Researcher: The target is tryparedoxin from Trypanosoma brucei brucei: MSGLAKYLPGATNLLSKSGEVSLGSLVGKTVFLYFSASWCPPCRGFTPVLAEFYEKHHVAKNFEVVLISWDENESDFHDYYGKMPWLALPFDQRSTVSELGKTFGVESIPTLITINADTGAIIGTQARTRVIEDPDGANFPWPN

The starting minibinder is: GMPEEQFQFMIRLLKNMTRRAFREYRSKGELEEFKAAFRENMKYFKNSPRTREELERLYKELL

Computed backbone of the complex, before any changes:
Amino acid sequence: MSGLAKYLPGATNLLSKSGEVSLGSLVGKTVFLYFSASWCPPCRGFTPVLAEFYEKHHVAKNFEVVLISWDENESDFHDYYGKMPWLALPFDQRSTVSELGKTFGVESIPTLITINADTGAIIGTQARTRVIEDPDGANFPWPN
Amino acid sequence: GMPEEQFQFMIRLLKNMTRRAFREYRSKGELEEFKAAFRENMKYFKNSPRTREELERLYKELL
């Protein structure tokens, strides 16, 4: 059972690089909700930094990243997601993006919100900064 | 098209980020650099006339 289900419409599937996956694929993981958009200059700078951290650490530290995109149109969304190695909320879930932004108090992007996937509990809200400051993840998962 | 509620949230987010960028550039005496960055980033909205209109309105308000 995924604790993320309380934040998402029932039966939500996520995009992956190899097809759609269910929320059940996140059992036991730390999950970062990555609020971002292709039109956002600091996001374009941060995404490759996060990708490097992800590729180095996601297996050993057992975490996943889910893109929550504010891109206005589908082609921009898919072009941007194409640069990422992780999961994404599907483009057709547009109303869910605004609800997540409200739920987690997102006031700027890029923003990473850290969630325990089994309980849905918020672990931390500062991971964007922590990925830059702690690139080896010595203090991962950076709780508040 | 984007649902109205989602559009309004996105526009608020986008305007807040633009205001922050403006203040940062201005504090460094880099107003011309802000203008150039704003115009370059408007290209990401070439197919988004409503978003462009909101950003142009903000741009005039800031300057």

Modeller: The structures and binding effects are computed, not measured, and may be mistaken.

Researcher: With binder Leu13 to Ile and Ser27 to Gly, is the variant stronger or weaker than the start?

Modeller: Neither; it is predicted to be about on par, so the start stays. Ile13 keeps leucine's contacts with target Glu107 and Ile109 but loses Trp70 and Ser108. Binder Asn16 gains a hydrogen bond to target Glu107, perhaps compensating. Position 27 has no lasting target contact.

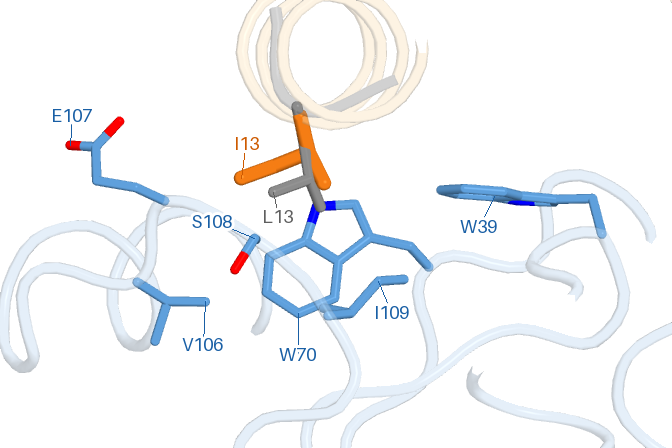
Leu13 to Ile, with the old side chain gray, the new orange, and target residues including Trp70 and Ile109 blue. Throughout, dashed lines are the polar contacts of just the one model drawn; the text counts only contacts that most of the models share.

Researcher: How does binder Asn41 to Trp compare?

Modeller: It is predicted to underperform badly. In the second helix, Asn41 hydrogen-bonds to target Arg44 and the Trp39 backbone while resting against Pro41. Tryptophan keeps only the backbone bond, suggesting that its bulky ring fits poorly.

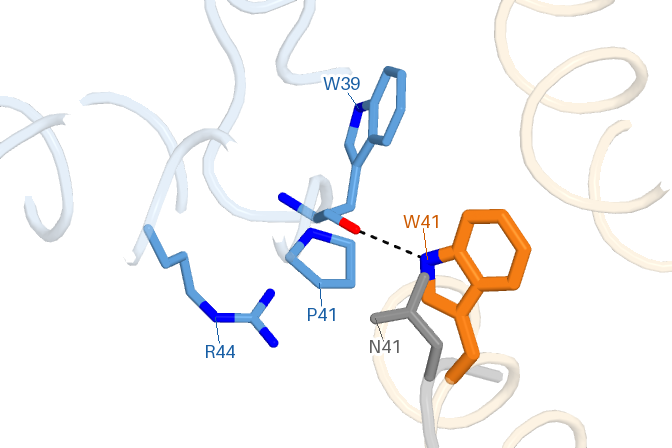
Asn41 to Trp, with target Trp39, Pro41 and Arg44.

Researcher: Do binder Phe9 to Ile and Asn47 to Lys weaken or strengthen the grip?

Modeller: They strengthen the predicted grip, and both carry forward. In the first helix, Ile9 still meets target Trp70 but gives up Gly101 and Lys102. Loop residue Lys47 reaches target Ser75 with a hydrogen bond that the shorter asparagine lacks. Either change could be responsible.

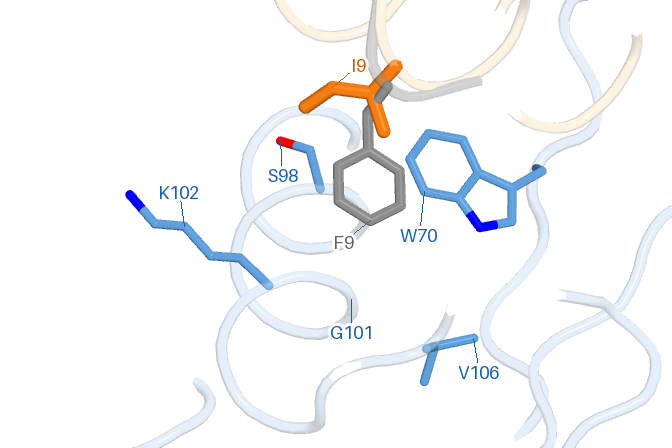
Phe9 to Ile, with target Trp70, Gly101 and Lys102.

Researcher: What do binder Arg39 to Glu and Asn41 to Phe do to affinity?

Modeller: They sharply lower predicted affinity. Phe41 lies against target Trp39 and Pro41 but cannot make asparagine's hydrogen bonds. Binder position 39 reverses its charge without steadily touching the target. The two effects cannot be separated here.

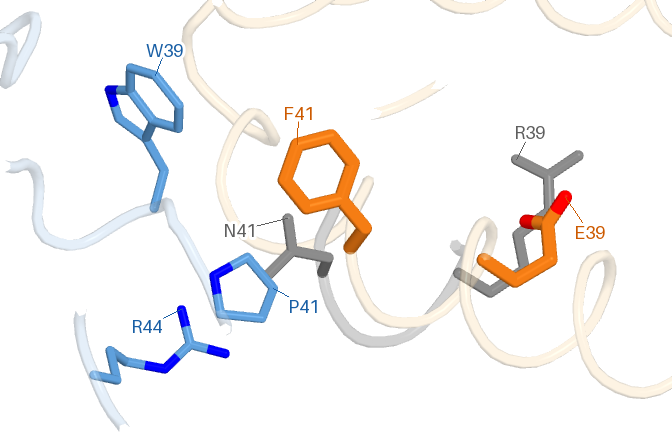
Asn41 to Phe and Arg39 to Glu, with target Trp39, Pro41 and Arg44.

Researcher: Would binder Ile9 to Phe and Met10 to Lys disrupt binding?

Modeller: Yes, severely, in the prediction. Phe9 keeps target Trp70 and adds Gly101 and Val106, but Lys10 leaves target Trp70 and Glu72 for Trp39, and the binder shifts. A charge may be unwelcome where methionine covers an aromatic ring.

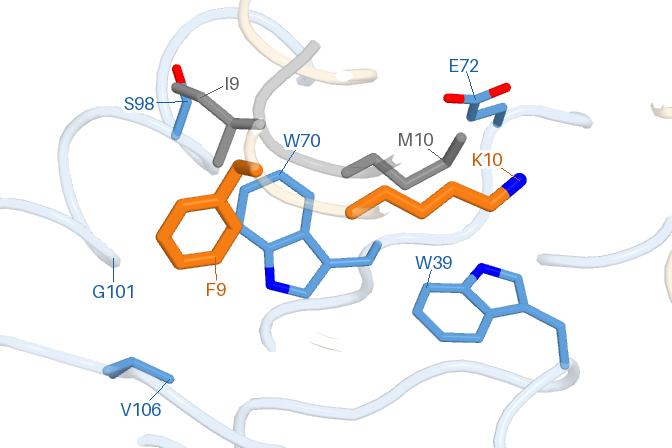
Ile9 to Phe and Met10 to Lys, with target Trp39, Trp70 and Glu72.

Researcher: Is the binder stronger or weaker with Gln6 to Asp and Ala36 to Glu?

Modeller: Its predicted binding is about level with the best design so far, so neither is kept. Position 6 trades hydrogen bonds to the backbone of target Arg94 and Ser95 for one to Ser98, possibly an even exchange. Position 36 stays off the interface.

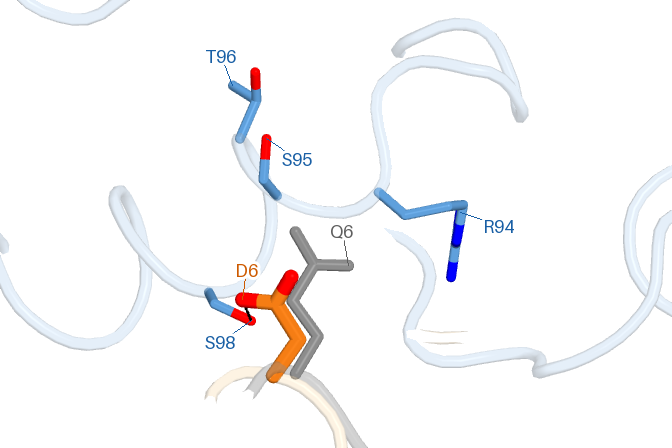
Gln6 to Asp, with target Arg94, Ser95 and Ser98.

Researcher: How does binder Ser48 to Arg fare?

Modeller: It is expected to fall far short. The small loop serine hydrogen-bonds to target Glu72 and Asn73. Arginine finds no stable partner, despite the glutamate's opposite charge, and the binder repositions. It may be too long for this spot.

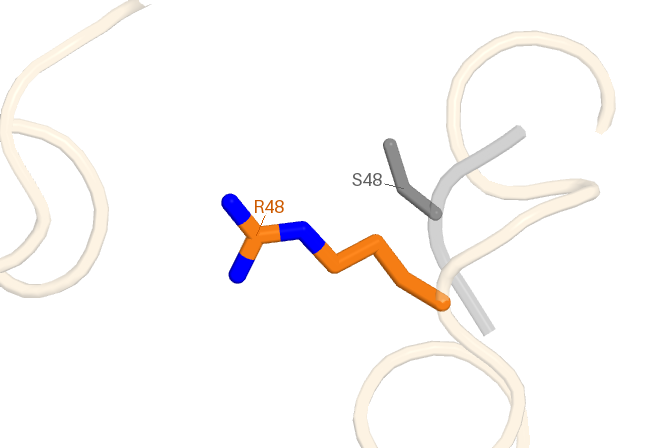
Ser48 to Arg, with the old binder laid onto the new pose.

Researcher: Do binder Leu14 to Ala and Asn41 to Gln loosen or tighten the grip?

Modeller: They loosen the modelled grip. Ala14 still touches target Trp39. Gln41 retains the bond to that residue's backbone but loses the one to target Arg44, perhaps because its extra carbon misplaces the amide. This pair alone cannot show which change costs more.

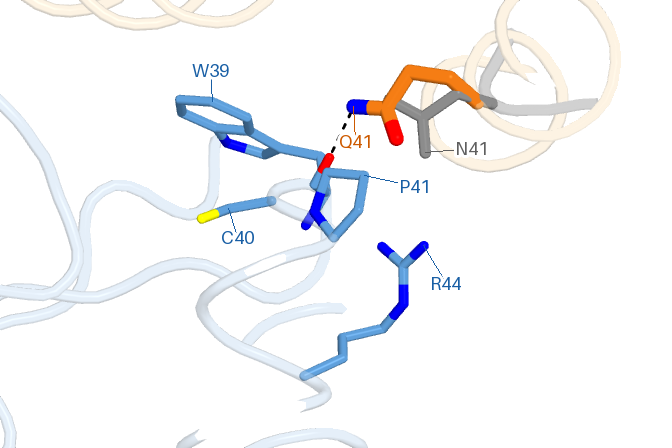
Asn41 to Gln, with target Trp39, Pro41 and Arg44.

Researcher: What happens to affinity with binder Gln6 to Asp and Asn41 to Gln?

Modeller: Computed affinity drops steeply. Asp6 bonds to target Ser98 instead of the Arg94 and Ser95 backbone, and Gln41 again misses target Arg44. Since Asp6 is tolerated in an earlier variant, suspicion falls on Gln41 or the combination.

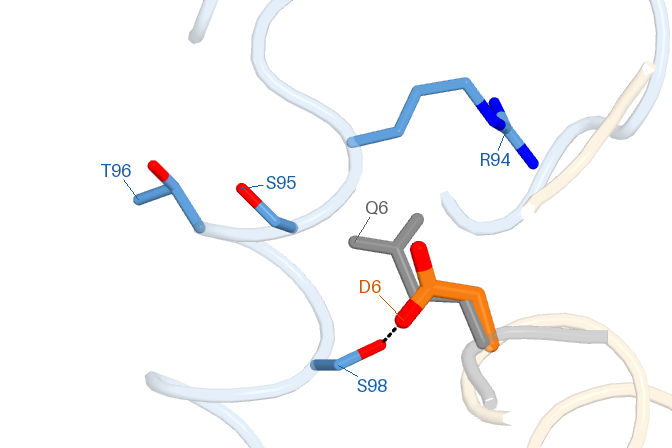
Gln6 to Asp, with target Arg94, Ser95 and Ser98.

Researcher: Would binder Ile9 to Phe and Leu13 to Ile disturb binding?

Modeller: Yes, predicted binding weakens. Phe9 adds target Ser98, Gly101 and Lys102, whereas Ile13 abandons target Trp39, Trp70, Ser108 and Ile109 for Glu107. The ring's wider reach apparently does not offset the lost hydrophobic packing, and may itself be unhelpful.

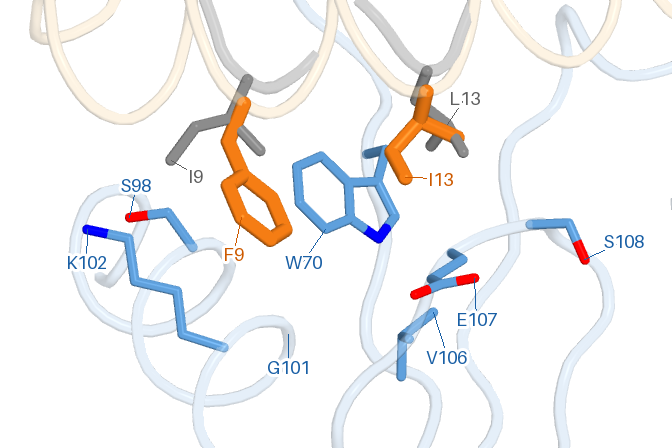
Leu13 to Ile and Ile9 to Phe, with target Trp70, Lys102 and Glu107.

Researcher: Does Leu14 to Phe make a stronger or weaker binder?

Modeller: Weaker, by prediction. This first-helix position now touches target Trp70 as well as Trp39, but binder Gln6 loses its hold on target Arg94. Extra bulk here may unsettle the helix farther along.

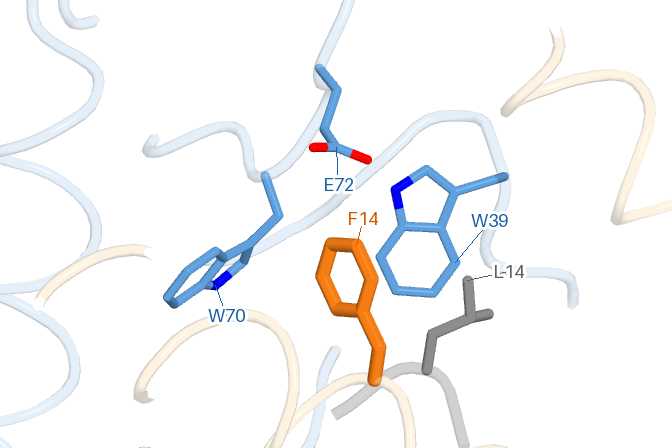
Leu14 to Phe, with target Trp39, Trp70 and Glu72.

Researcher: How do binder Pro3 to Tyr and Phe45 to Trp compare with the best design so far?

Modeller: They are predicted to do much worse. Tyr3 loses proline's glancing contact with target Arg94, while Trp45 keeps target Trp39 and adds Glu72. Binder Gln6 loses its bonds to the target backbone, so either larger ring may disturb the fit.

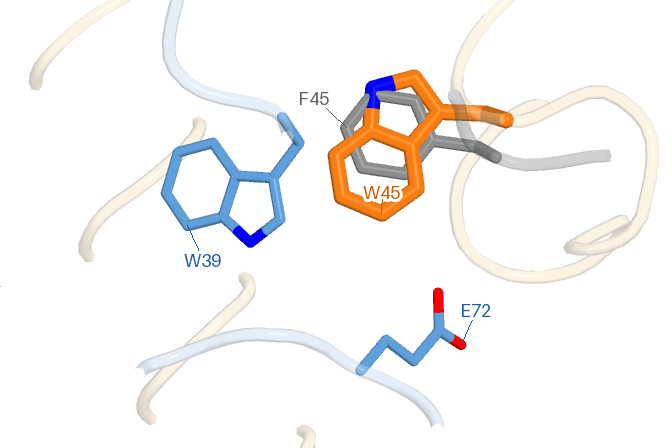
Phe45 to Trp, with target Trp39 and Glu72.

Researcher: Does binder Leu14 to Ala alone weaken or strengthen the grip?

Modeller: It strengthens the predicted grip and is kept. Alanine still meets target Trp39, and binder Met10 and Met17 now join it there, though contacts with target Ile109 go. The smaller side chain probably makes room for its neighbours. This also implicates Gln41 in the earlier pairing with Ala14.

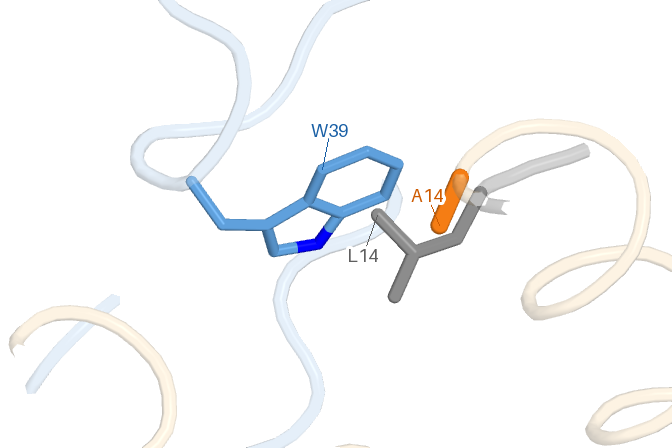
Leu14 to Ala, with target Trp39.

Researcher: What do binder Met10 to Val and Met17 to Trp do to affinity?

Modeller: Predicted affinity holds steady, and neither is adopted. Val10 preserves contact with target Trp39, Trp70 and Glu72, suggesting a smaller hydrophobe can serve. Trp17 keeps target Pro41 and Pro42 but lets go of Trp39 and Cys40.

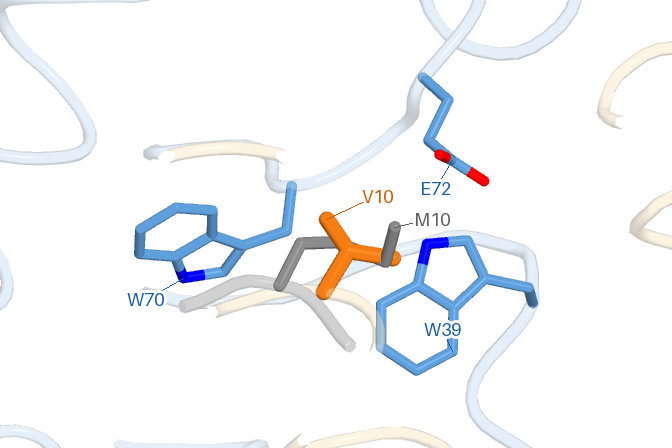
Met10 to Val, with target Trp39, Trp70 and Glu72.

Researcher: Would binder Gln6 to Phe and Asn41 to Phe disrupt binding?

Modeller: No, they enhance predicted binding, and both carry forward. Where Gln6 now rests only against target Arg94, Phe6 also reaches target Trp70, Glu72 and Val97. Phe41 gives up hydrogen bonding and lies against target Trp39 and Pro41. Its earlier poor showing with binder Glu39 hints that Phe6 drives the gain, but neither change is isolated.

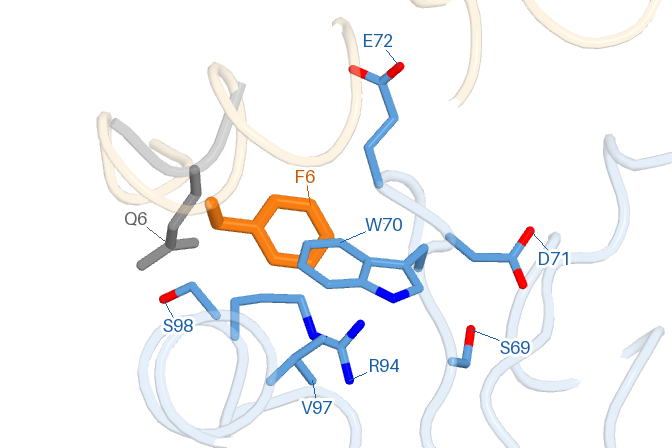
Gln6 to Phe, with target Trp70, Glu72, Arg94 and Val97.

Researcher: Is the binder stronger or weaker with Ile9 to Leu and Arg12 to His?

Modeller: About equal in the prediction, so the best design so far stands. Leu9 touches target Trp70, Ser98 and Lys102 just as the similarly sized isoleucine does. His12 turns a faint contact with target Glu107 into a hydrogen bond, without evident benefit.

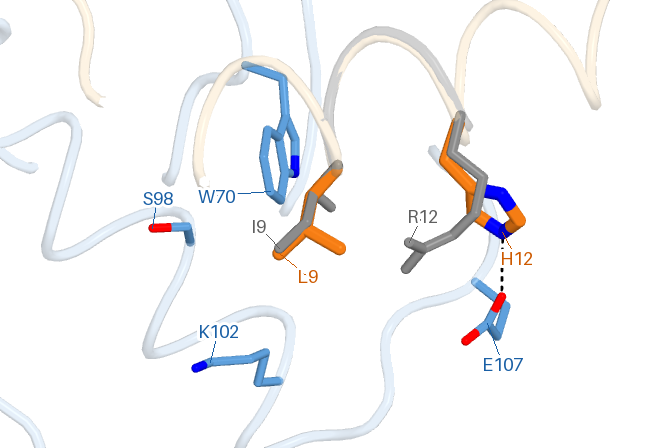
Ile9 to Leu and Arg12 to His, with target Trp70, Lys102 and Glu107.

Researcher: How do binder Pro3 to Ser and Phe6 to Asp fare?

Modeller: They are expected to underperform greatly. Ser3 loses proline's packing against target Arg94 and Ser95. Asp6 replaces all the ring's contacts with a hydrogen bond to target Ser98, probably a poor exchange.

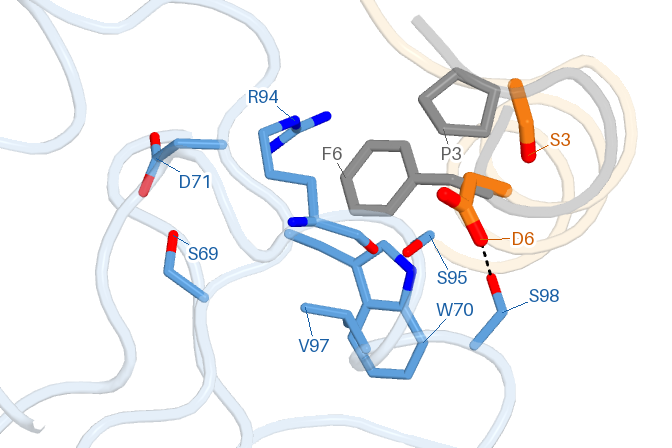
Phe6 to Asp and Pro3 to Ser, with target Trp70, Arg94 and Ser98.

Researcher: Does binder Phe6 to Leu loosen or tighten the grip?

Modeller: It greatly loosens the modelled grip. Leucine still reaches target Trp70, Arg94 and Val97, but swaps Glu72 for Ser98, and binder Glu5 and Ile9 stop packing against target Lys102. Hydrophobicity alone seems insufficient; the ring's size and flatness may matter.

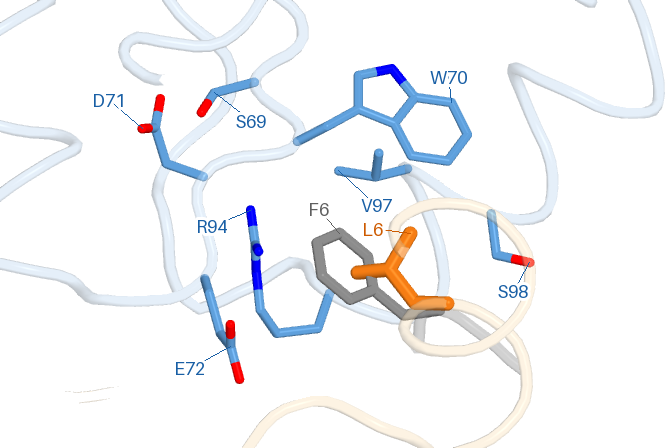
Phe6 to Leu, with target Trp70, Glu72, Arg94 and Val97.

Researcher: What does binder Phe6 to Asp alone do to affinity?

Modeller: It lowers predicted affinity sharply. Aspartate hydrogen-bonds to target Ser98 but vacates the patch around Trp70 and Val97. Losing the ring appears costly even with binder Pro3 retained.

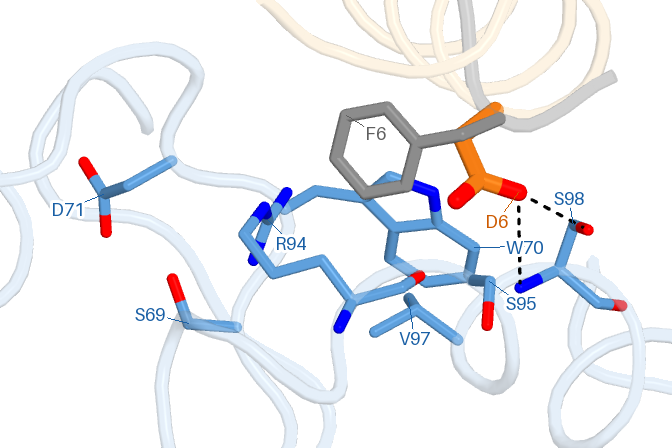
Phe6 to Asp, with target Trp70, Val97 and Ser98.

Researcher: Which design is best overall?

Modeller: The one combining Gln6 to Phe, Phe9 to Ile, Leu14 to Ala, Asn41 to Phe and Asn47 to Lys. It is predicted to bind far better than the start, with a confidently modelled interface: GMPEEFFQIMIRLAKNMTRRAFREYRSKGELEEFKAAFREFMKYFKKSPRTREELERLYKELL

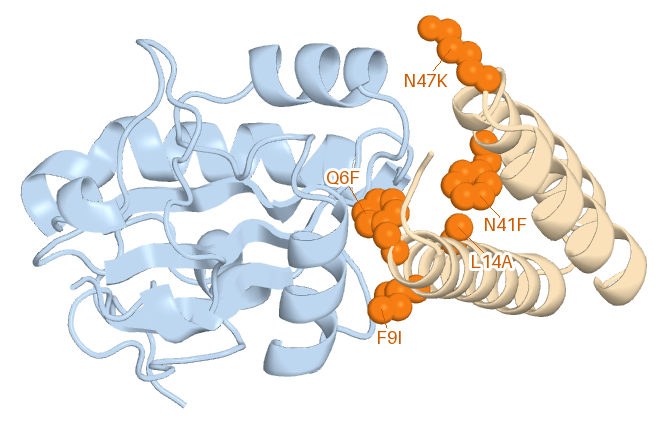
The final complex, target pale blue and binder pale orange, with changed side chains as orange spheres.

Researcher: What does this target want from a binder?

Modeller: The predictions favor nonpolar cover for target Trp39 and Trp70. On the binder's first helix, that means an aromatic ring at 6, an aliphatic residue at 9, hydrophobic side chains at 10, 13 and 17, and a small one at 14. On the second, Phe41, Tyr44 and Phe45 gather around target Trp39, although Phe41 is favored only alongside Phe6; otherwise asparagine fares best there. Polar binder residues add hydrogen bonds: Lys47 to target Ser75, and the short Ser48 and Thr51 to target Glu72.

In the binder, the predictions argue against replacing Phe6 with leucine or aspartate, and against phenylalanine at 14, tryptophan or glutamine at 41, and arginine at 48. Lysine at 10 also looks risky, though it appears only in a paired change.